Researcher: The target is a DUF6894 domain-containing protein from Bradyrhizobium, possibly just one domain of it: MQRYYFPMIHNGRLQPDGEGEMFGSADLASQYGASVARDIGGDPDYDRVSETVVLVFDGEGAEIARHVVQGD

The starting design is an antibody Fv: VH: EVQLLESGGGLVQPGGSLRLSCAASGIDLDDNLSMYWVRQAPGKGLEWIGSIINIPGLQTYYADSAKGRFTISRDNSKNTLYLQMNSLRAEDTAVYYCARSPSEYITEFDLWGQGTLVTVSS VL: DIQMTQSPSSLSASVGDRVTITCQASESVGSYSLAWYQQKPGKAPKLLIYRADNLESGVPSRFSGSGSGTDFTLTISSLQPEDFATYYCQQFSLSSGIIWTFGGGTKVEIK

Modelled complex:
């Protein structure tokens, strides 16, 4: 179990993740990050011209995944 | 009065190394600030070189022209941003500016230093 | 990578003229990412317009920005002597990674 962080960049604005979430592996954390990106893109209120990326970092600051949000 | 001041430019031979500094005053570099290096060759336009972004671990990003040769770092105790340049080439001759973006944003550069000239020549 | 093409590369104009400078992206970019800078010889660039159409504090109201998608415009409604400079557009892109790109610049000269 390690702590992973899921900051976002939304239309050039940083949205940090100071708390993070616990996962048993990097692969599970990346799958969670991917699901967050899918949920954002699937929200009917999401502006389709927006650019958003969900980043995944481990507890040592290494980027392990990057998920671009796809709108409908 | 917030200011950025570059230093460390000068004449260097091809293949050499140089470290540029960007000293900040009136701001604290560890307060959600993202910073940037931009260069301008004589008579040419602006070229983004790299960024240091205030997300976990202070993530750095580089233009293709700089990848593998240049490294951005920050020393919070000295309130200073650095650009380490290795394997310098003649085409790296330029004025090097540091810049910052407004808090939380990584889009526009609202404050620039005055630049420091790097000349790469035999 | 996204290419930013500025037009014209240079122009000559008289004080009082309306000046229009364009910036075209090779693919659609978010308006949030588009900025305009002014640079005078021997000086650092100065931010004029951010997020396509917002005037930076202290910038005269004769400057304005507009556009979306691939086409963006900087307009100077009545050119003043202090406006003779080179102007650059800039964008930030997530689609090609996390990168910033400047246009090639437009030099505005006195006629």
């Amino acid at each position: 179990m390690q702590r992973y962080y899921f900051p976002m960049i939304h239309n050039g604005r940083l949205q940090p993740d100071g708390e993070g979430e616990m996962f048993g592996s990097a692969d599970l954390a990346s799958q969670y990050g991917a699901s967050v990106a899918r949920d954002i893109g699937g929200d009917p209120d999401y502006d389709r011209v927006s650019e958003t990326v969900v980043l995944v970092f481990d507890g040592e600051g290494a980027e392990i995944a990057r998920h671009v949000v796809q709108g409908d | 009065e917030v200011q950025l001041l570059e230093s460390g430019g000068g004449l260097v031979q091809p293949g050499g190394s140089l470290r540029l500094s960007c000293a900040a005053s009136g701001i604290d570099l560890d307060d959600n600030l993202s910073m940037y290096w931009v260069r301008q060759a004589p008579g040419k336009g602006l070229e983004w070189i790299g960024s240091i972004i205030n997300i976990p671990g202070l993530q750095t990003y580089y233009a293709d022209s700089a990848k593998g040769r240049f490294t951005i770092s920050r020393d919070n105790s000295k309130n200073t941003l650095y650009l380490q340049m290795n394997s310098l080439r003649a085409e790296d001759t330029a004025v090097y500016y540091c810049a910052r973006s407004p808090s939380e944003y990584i889009t526009e550069f609202d404050l620039w230093g005055q630049g420091t000239l790097v000349t790469v020549s035999s | 990578d996204i290419q930013m093409t500025q037009s014209p590369s240079s122009l000559s104009a008289s004080v009082g003229d309306r000046v229009t400078i364009t910036c075209q992206a090779s693919e659609s970019v978010g308006s949030y990412s588009l900025a305009w800078y002014q640079q005078k010889p021997g000086k650092a660039p100065k931010l004029l317009i951010y997020r396509a159409d917002n005037l930076e504090s202290g910038v005269p109201s004769r400057f304005s920005g507009s556009g979306s998608g691939t086409d963006f415009t900087l307009t100077i409604s009545s050119l003043q002597p202090e406006d003779f400079a080179t102007y650059y557009c800039q964008q930030f892109s997530l689609s090609s990674g996390i990168i910033w790109t400047f246009g090639g610049g437009t030099k505005v000269e006195i006629k």

HC and LC mark its heavy and light chains, each numbered sequentially. How does it sit on the target?

Modeller: All the structures and binding effects I describe come from computation, not experiment. In CDR-H2, HC Ile53, Ile55 and Pro56 cover a largely hydrophobic patch formed by target Tyr5, Pro7, Leu14 and Phe57. HC Gln59 rests on target Phe57 and hydrogen-bonds to the backbone of target Gly61.

In CDR-H3, HC Glu104 forms a salt bridge with target Arg13, and the backbones of HC Glu104 and Ile106 pair with those of target Leu14 and Gly12. LC Tyr32 hydrogen-bonds to target Glu51, while LC Phe92 and Leu94 lie against target Ile9 and nearby residues.

Researcher: That design is our incumbent, the best so far. Does a candidate with LC G30R bind more tightly?

Modeller: No, predicted binding is essentially unchanged. The glycine has no stable contact, whereas arginine hydrogen-bonds to the backbones of target Val49 and Ser50 and leans on target Glu51. However, LC Phe92 leaves target Gly12 and LC Leu94 leaves target Thr52, which may offset the gain. The incumbent stays.

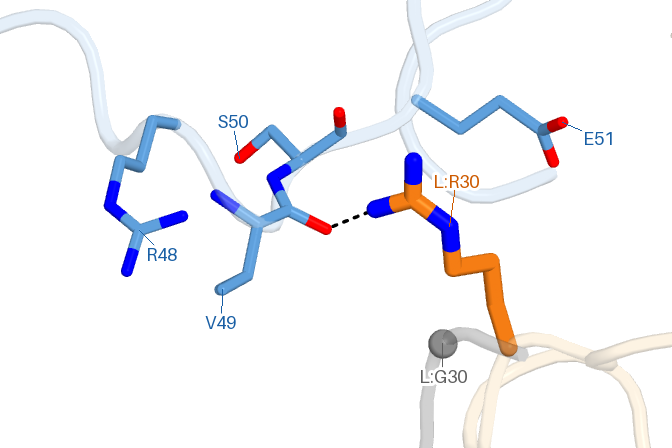
LC G30R near target Arg48, Val49, Ser50 and Glu51, with the old residue gray, the new one orange and the target residues blue. Dashes in these pictures mark polar contacts in a single prediction; the text follows the consensus of the predictions, so the two can differ.

Researcher: Does LC Y32K/G97R improve or worsen binding?

Modeller: Neither; it looks neutral in the model, so neither mutation is kept. LC Lys32 still touches target Asn11 and bonds to target Glu51 through its own backbone, but lacks the ring's packing against target Gly12 and Glu51. LC position 97 only grazes target Arg66 either way.

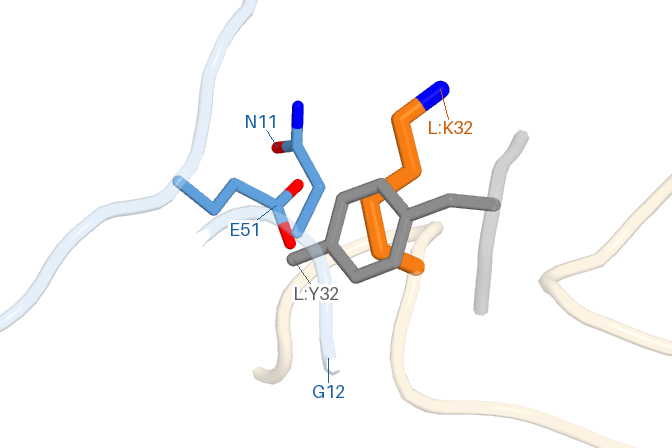
LC Y32K with target Asn11, Gly12 and Glu51.

Researcher: Suppose HC T107L were present. Would this be a poorer binder?

Modeller: No, it is predicted to be about as good as before. Threonine touches target Gly12, while leucine meets target Leu14 in a shifted pose. Other contacts are traded too: HC Tyr61 takes over the bond to target Gly61 from HC Gln59. Threonine stays.

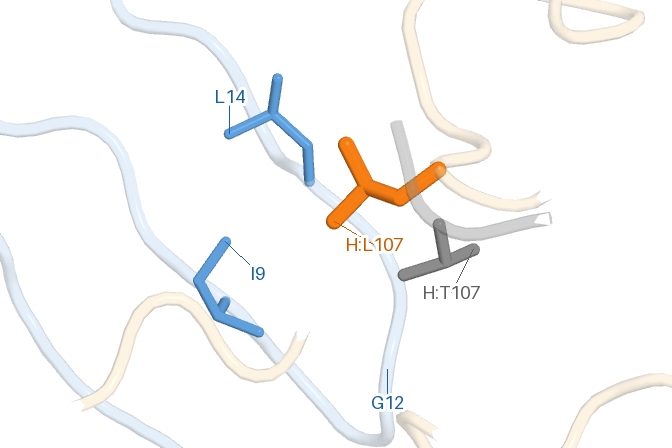
HC T107L with target Ile9, Gly12 and Leu14, the old binder overlaid on the new pose.

Researcher: Is HC I106E/LC S95G a gain or a loss for binding?

Modeller: A predicted loss, so it is dropped. HC Ile106 nestles against target Ile9, Gly12 and Leu14. Glutamate gives up that packing and the backbone bond, and pairs with target Arg13 as the pose moves and HC Glu104 loses its salt bridge. LC position 95 is marginal before and after. A charge probably suits the isoleucine's nonpolar site poorly, though the two mutations are not separated.

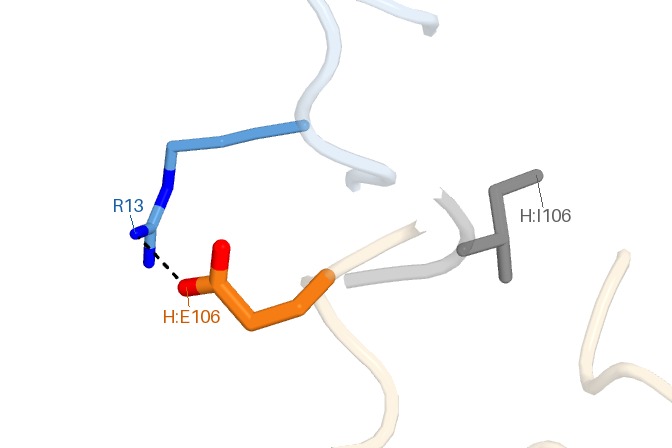
HC I106E with target Arg13, the old binder overlaid on the new pose.

Researcher: Is HC I55L expected to enhance or reduce affinity?

Modeller: It is expected to enhance it, and this candidate becomes the incumbent. Leucine keeps the isoleucine's contacts with target Pro7, Leu14 and Phe57 and also reaches the target's own Leu55. The two side chains are the same size, but leucine branches farther from the backbone, which seems to fit this patch better.

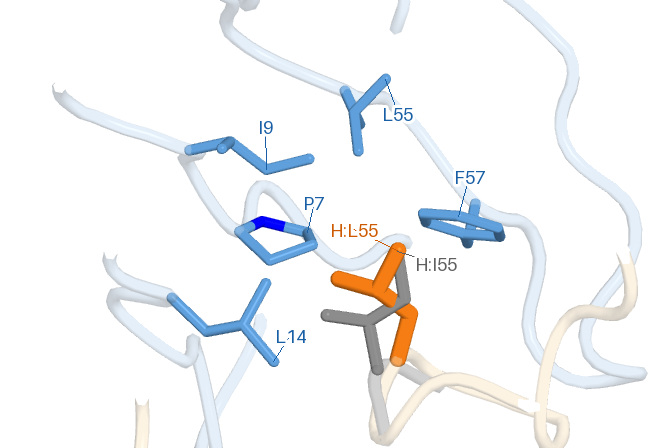
HC I55L with target Pro7, Ile9, Leu14, Leu55 and Phe57.

Researcher: Does adding HC Q59M make it bind more tightly?

Modeller: No; predicted binding is weaker, and the incumbent stands. Methionine still lies on target Phe57, but lacks the amide that bonds to the backbone of target Gly61. That lost bond is the likely cost.

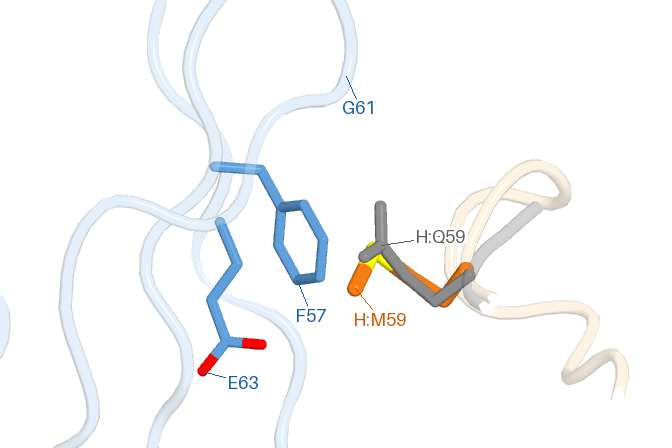
HC Q59M with target Phe57, Gly61 and Glu63.

Researcher: Can you tell me whether HC Y105K/I106V improves or worsens binding?

Modeller: Neither; the prediction is neutral, and the pair is set aside. HC Lys105 lies along target Arg13 as the tyrosine does, although it brings like charges together. HC Val106 loses target Ile9 but retains target Leu14 and Gly12, including the backbone bond. LC Phe92 gains contact with target Ile9, perhaps compensating.

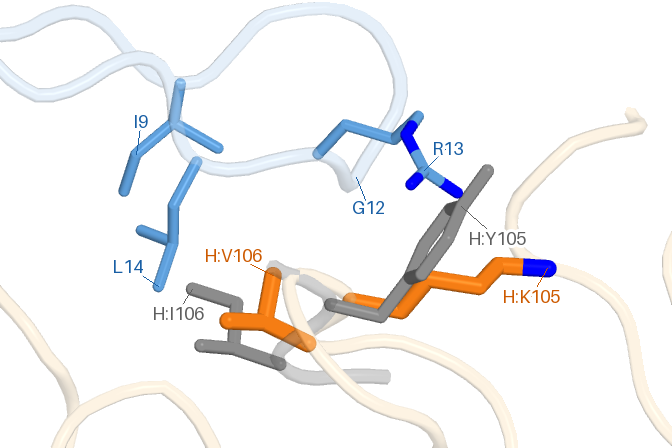
HC Y105K/I106V with target Ile9, Gly12, Arg13 and Leu14.

Researcher: Suppose we had HC P56V/LC V29R. Would the binder become poorer?

Modeller: No, it is predicted to be better, and both mutations join the incumbent. In this background HC Pro56 touches target Pro7 and Phe57; valine adds target Tyr5. Beside it, HC Asn54 meets target Pro16, and HC Leu55 exchanges target Leu14 for Ile9 and pairs its backbone with that of target Asp17. HC Gln59 loses its bond to target Gly61.

Removing proline's ring may let the loop settle differently. LC position 29 has no lasting contact as either residue, but an indirect contribution cannot be excluded.

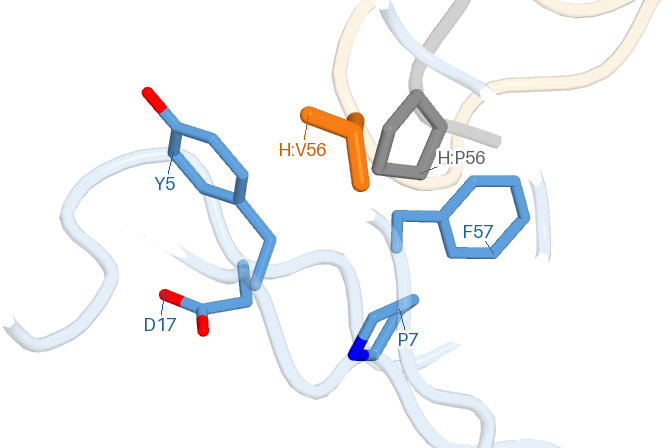
HC P56V with target Tyr5, Pro7, Asp17 and Phe57.

Researcher: Is HC Q59M/LC G30R a gain or a loss, in your view?

Modeller: Seemingly a gain in modelled binding, and both are carried forward. By now HC Gln59 only brushes target Phe57 and Gly61, so methionine can pack against that phenylalanine with no hydrogen bond to forfeit. LC Arg30 replaces a contact-free glycine, bonding to the backbone of target Val49 and resting on target Val49 and Glu51.

Taken singly on earlier designs, the methionine is unfavorable and the arginine neutral. The changed background may explain the difference, but neither can be credited alone.

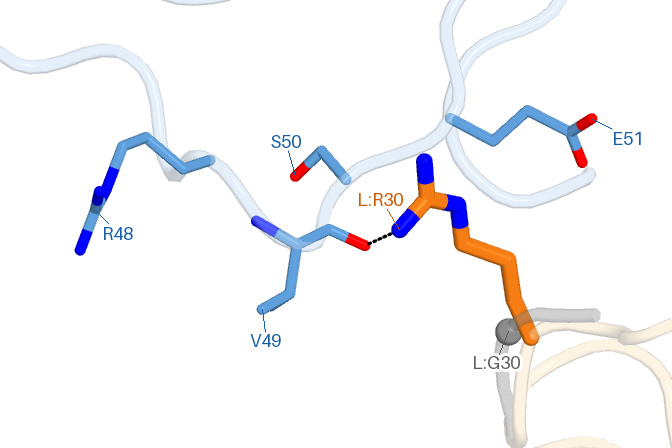
LC G30R with target Arg48, Val49, Ser50 and Glu51.

Researcher: Should HC Y105I be affinity-enhancing or affinity-reducing?

Modeller: It is expected to be neither, so tyrosine stays. Both residues lie against target Arg13, suggesting that an aromatic ring is not essential here. HC Glu104 and Thr107 lose some packing without an evident net cost.

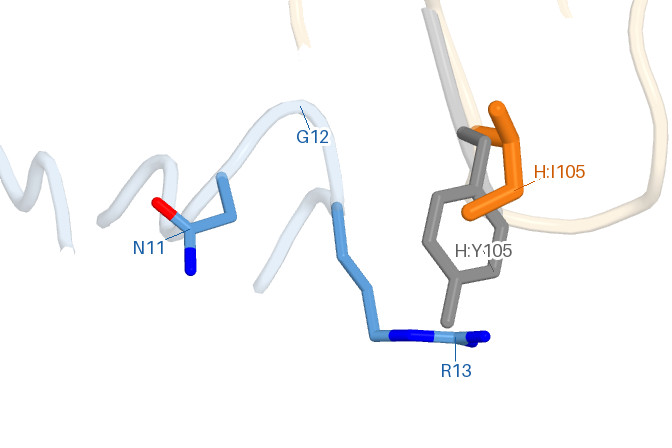
HC Y105I with target Asn11, Gly12 and Arg13.

Researcher: Does the HC N54D/LC G97D candidate bind more tightly than the incumbent?

Modeller: No; computed binding is far weaker, and it is discarded. HC Asp54 loses the asparagine's contact with target Pro16. LC Asp97 forms a salt bridge with target Arg66 in place of the glycine's backbone hydrogen bond. Meanwhile the pose shifts, and HC Leu55 loses target Pro7, Ile9 and Asp17. The new salt bridge apparently cannot repay that disruption, whichever mutation causes it.

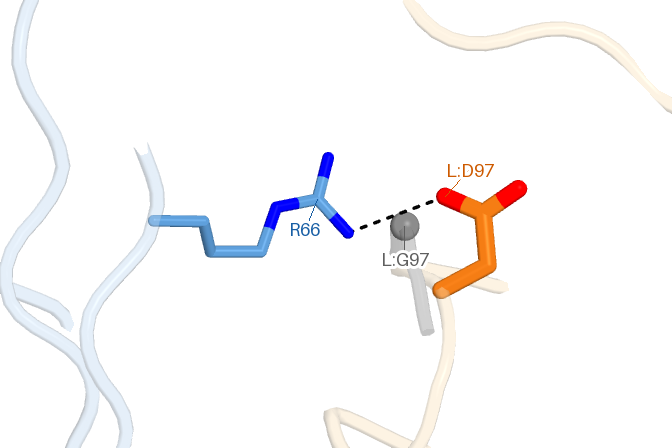
LC G97D with target Arg66, the old binder overlaid on the new pose.

Researcher: Does HC L55R/LC G97S improve or worsen binding?

Modeller: It worsens it greatly in the prediction, so the incumbent holds. HC Arg55 keeps none of the leucine's hydrophobic contacts or its backbone bond. The binder moves, and HC Val56 leaves target Tyr5 and Pro7. A long, charged side chain probably fits this patch badly, although LC Ser97 also loses the bond to target Arg66.

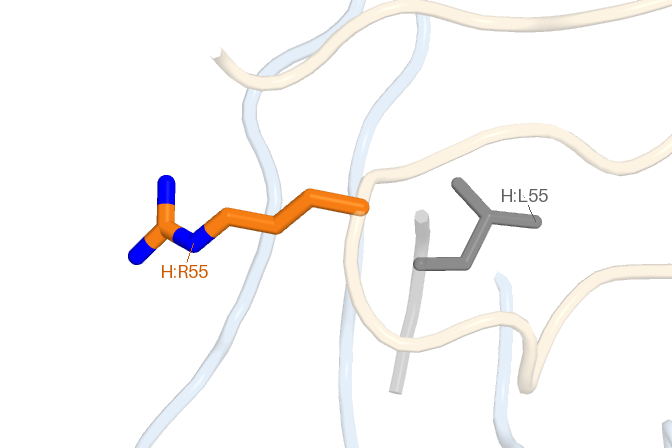
HC L55R, the old binder overlaid on the new pose, with no target residue near enough to draw.

Researcher: With HC T107N/LC G97E, would it become a poorer binder?

Modeller: Yes, a much poorer one by prediction, and neither is kept. HC Asn107 loses the threonine's contact with target Gly12. LC Glu97 loses the backbone bond and hardly reaches target Arg66, despite their opposite charges. HC Leu55 and Ile106 also shed some packing. Either mutation could be responsible.

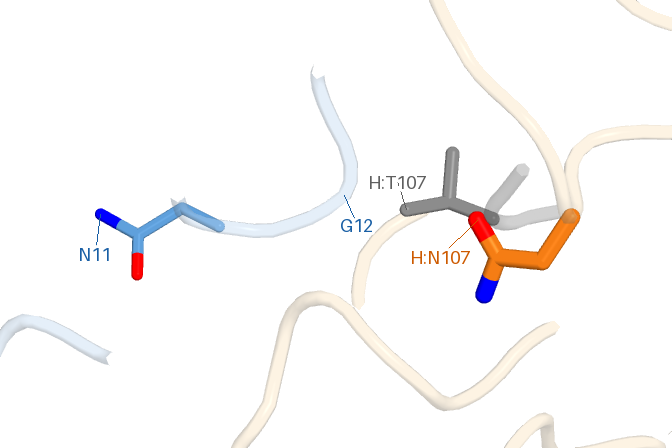
HC T107N with target Asn11 and Gly12.

Researcher: Would you call LC S96Q a gain or a loss?

Modeller: Seemingly a wash in the model. Serine and glutamine both merely skim target Arg66, so the longer side chain finds nothing new to hold. Serine stays.

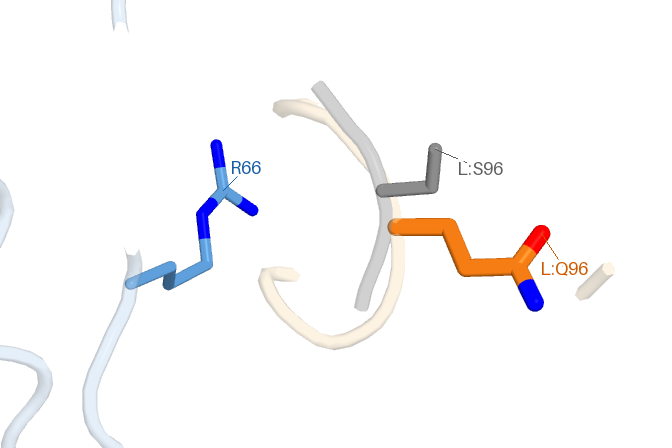
LC S96Q with target Arg66.

Researcher: Is HC N54E expected to raise or reduce affinity?

Modeller: It is expected to reduce it, so asparagine stays. Both residues touch target Pro16, and the contacts do not explain the loss. Negative charge may be unwelcome here, which would also fit the candidate carrying HC Asp54.

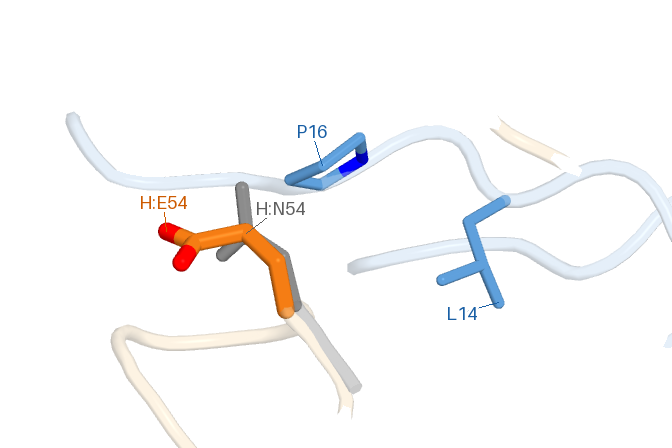
HC N54E with target Leu14 and Pro16.

Researcher: Does HC L55G/LC R30N give tighter binding?

Modeller: No; predicted binding is far weaker, and the pair is rejected. HC Gly55 keeps the backbone bond to target Asp17 but has no side chain to cover target Pro7, Ile9, Leu55 and Phe57. LC Asn30 loses the arginine's hold on target Val49 and scarcely meets target Glu51. Both losses plausibly contribute.

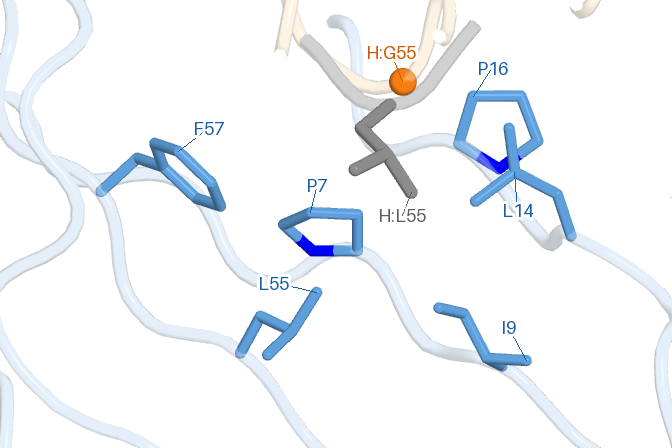
HC L55G with target Pro7, Ile9, Leu14, Pro16, Leu55 and Phe57.

Researcher: Which design is best overall?

Modeller: The incumbent carrying HC I55L/P56V/Q59M and LC V29R/G30R. It is predicted to bind far better than the start, with a confidently modelled interface. Its sequence is: VH: EVQLLESGGGLVQPGGSLRLSCAASGIDLDDNLSMYWVRQAPGKGLEWIGSIINLVGLMTYYADSAKGRFTISRDNSKNTLYLQMNSLRAEDTAVYYCARSPSEYITEFDLWGQGTLVTVSS VL: DIQMTQSPSSLSASVGDRVTITCQASESRRSYSLAWYQQKPGKAPKLLIYRADNLESGVPSRFSGSGSGTDFTLTISSLQPEDFATYYCQQFSLSSGIIWTFGGGTKVEIK

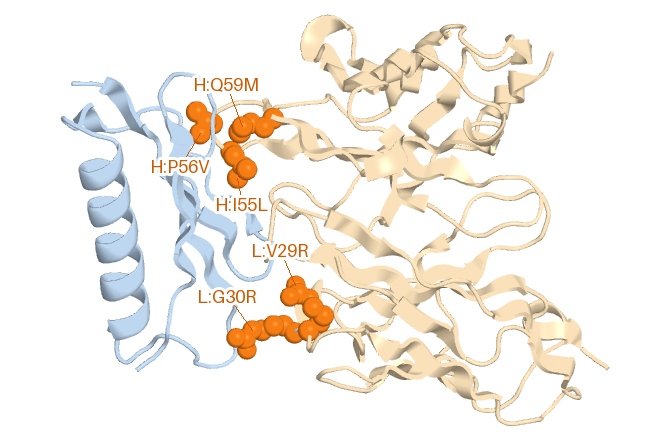
The whole final complex, with the target pale blue, the binder pale orange and side chains that differ from the start as orange spheres.

Researcher: What does this target want from a binder?

Modeller: The predictions favor well-fitted hydrophobic side chains in CDR-H2 over target Tyr5, Pro7, Ile9, Leu55 and Phe57. HC Leu55 has the clearest support. HC Val56 and Met59 each arrive with a partner mutation, and methionine is favored only in a background where the glutamine's hydrogen bond is already gone.

In CDR-H3, they favor backbone pairing with target Gly12 and Leu14, acidic HC Glu104 against target Arg13, and a branched nonpolar residue at HC 106. The best design also has LC Arg30 reaching target Val49, LC Tyr32 bonding to target Glu51, and the backbones of LC Leu94 and Gly97 holding target Arg66. HC 105 and LC 96 tolerate the substitutions tried.

The predictions argue against acids at HC 54 or 106, arginine or glycine at HC 55, and replacing LC Gly97 once its backbone bond has formed. Of these warnings, only the one against glutamate at HC 54 rests on a single mutation; the others are inferred from pairs.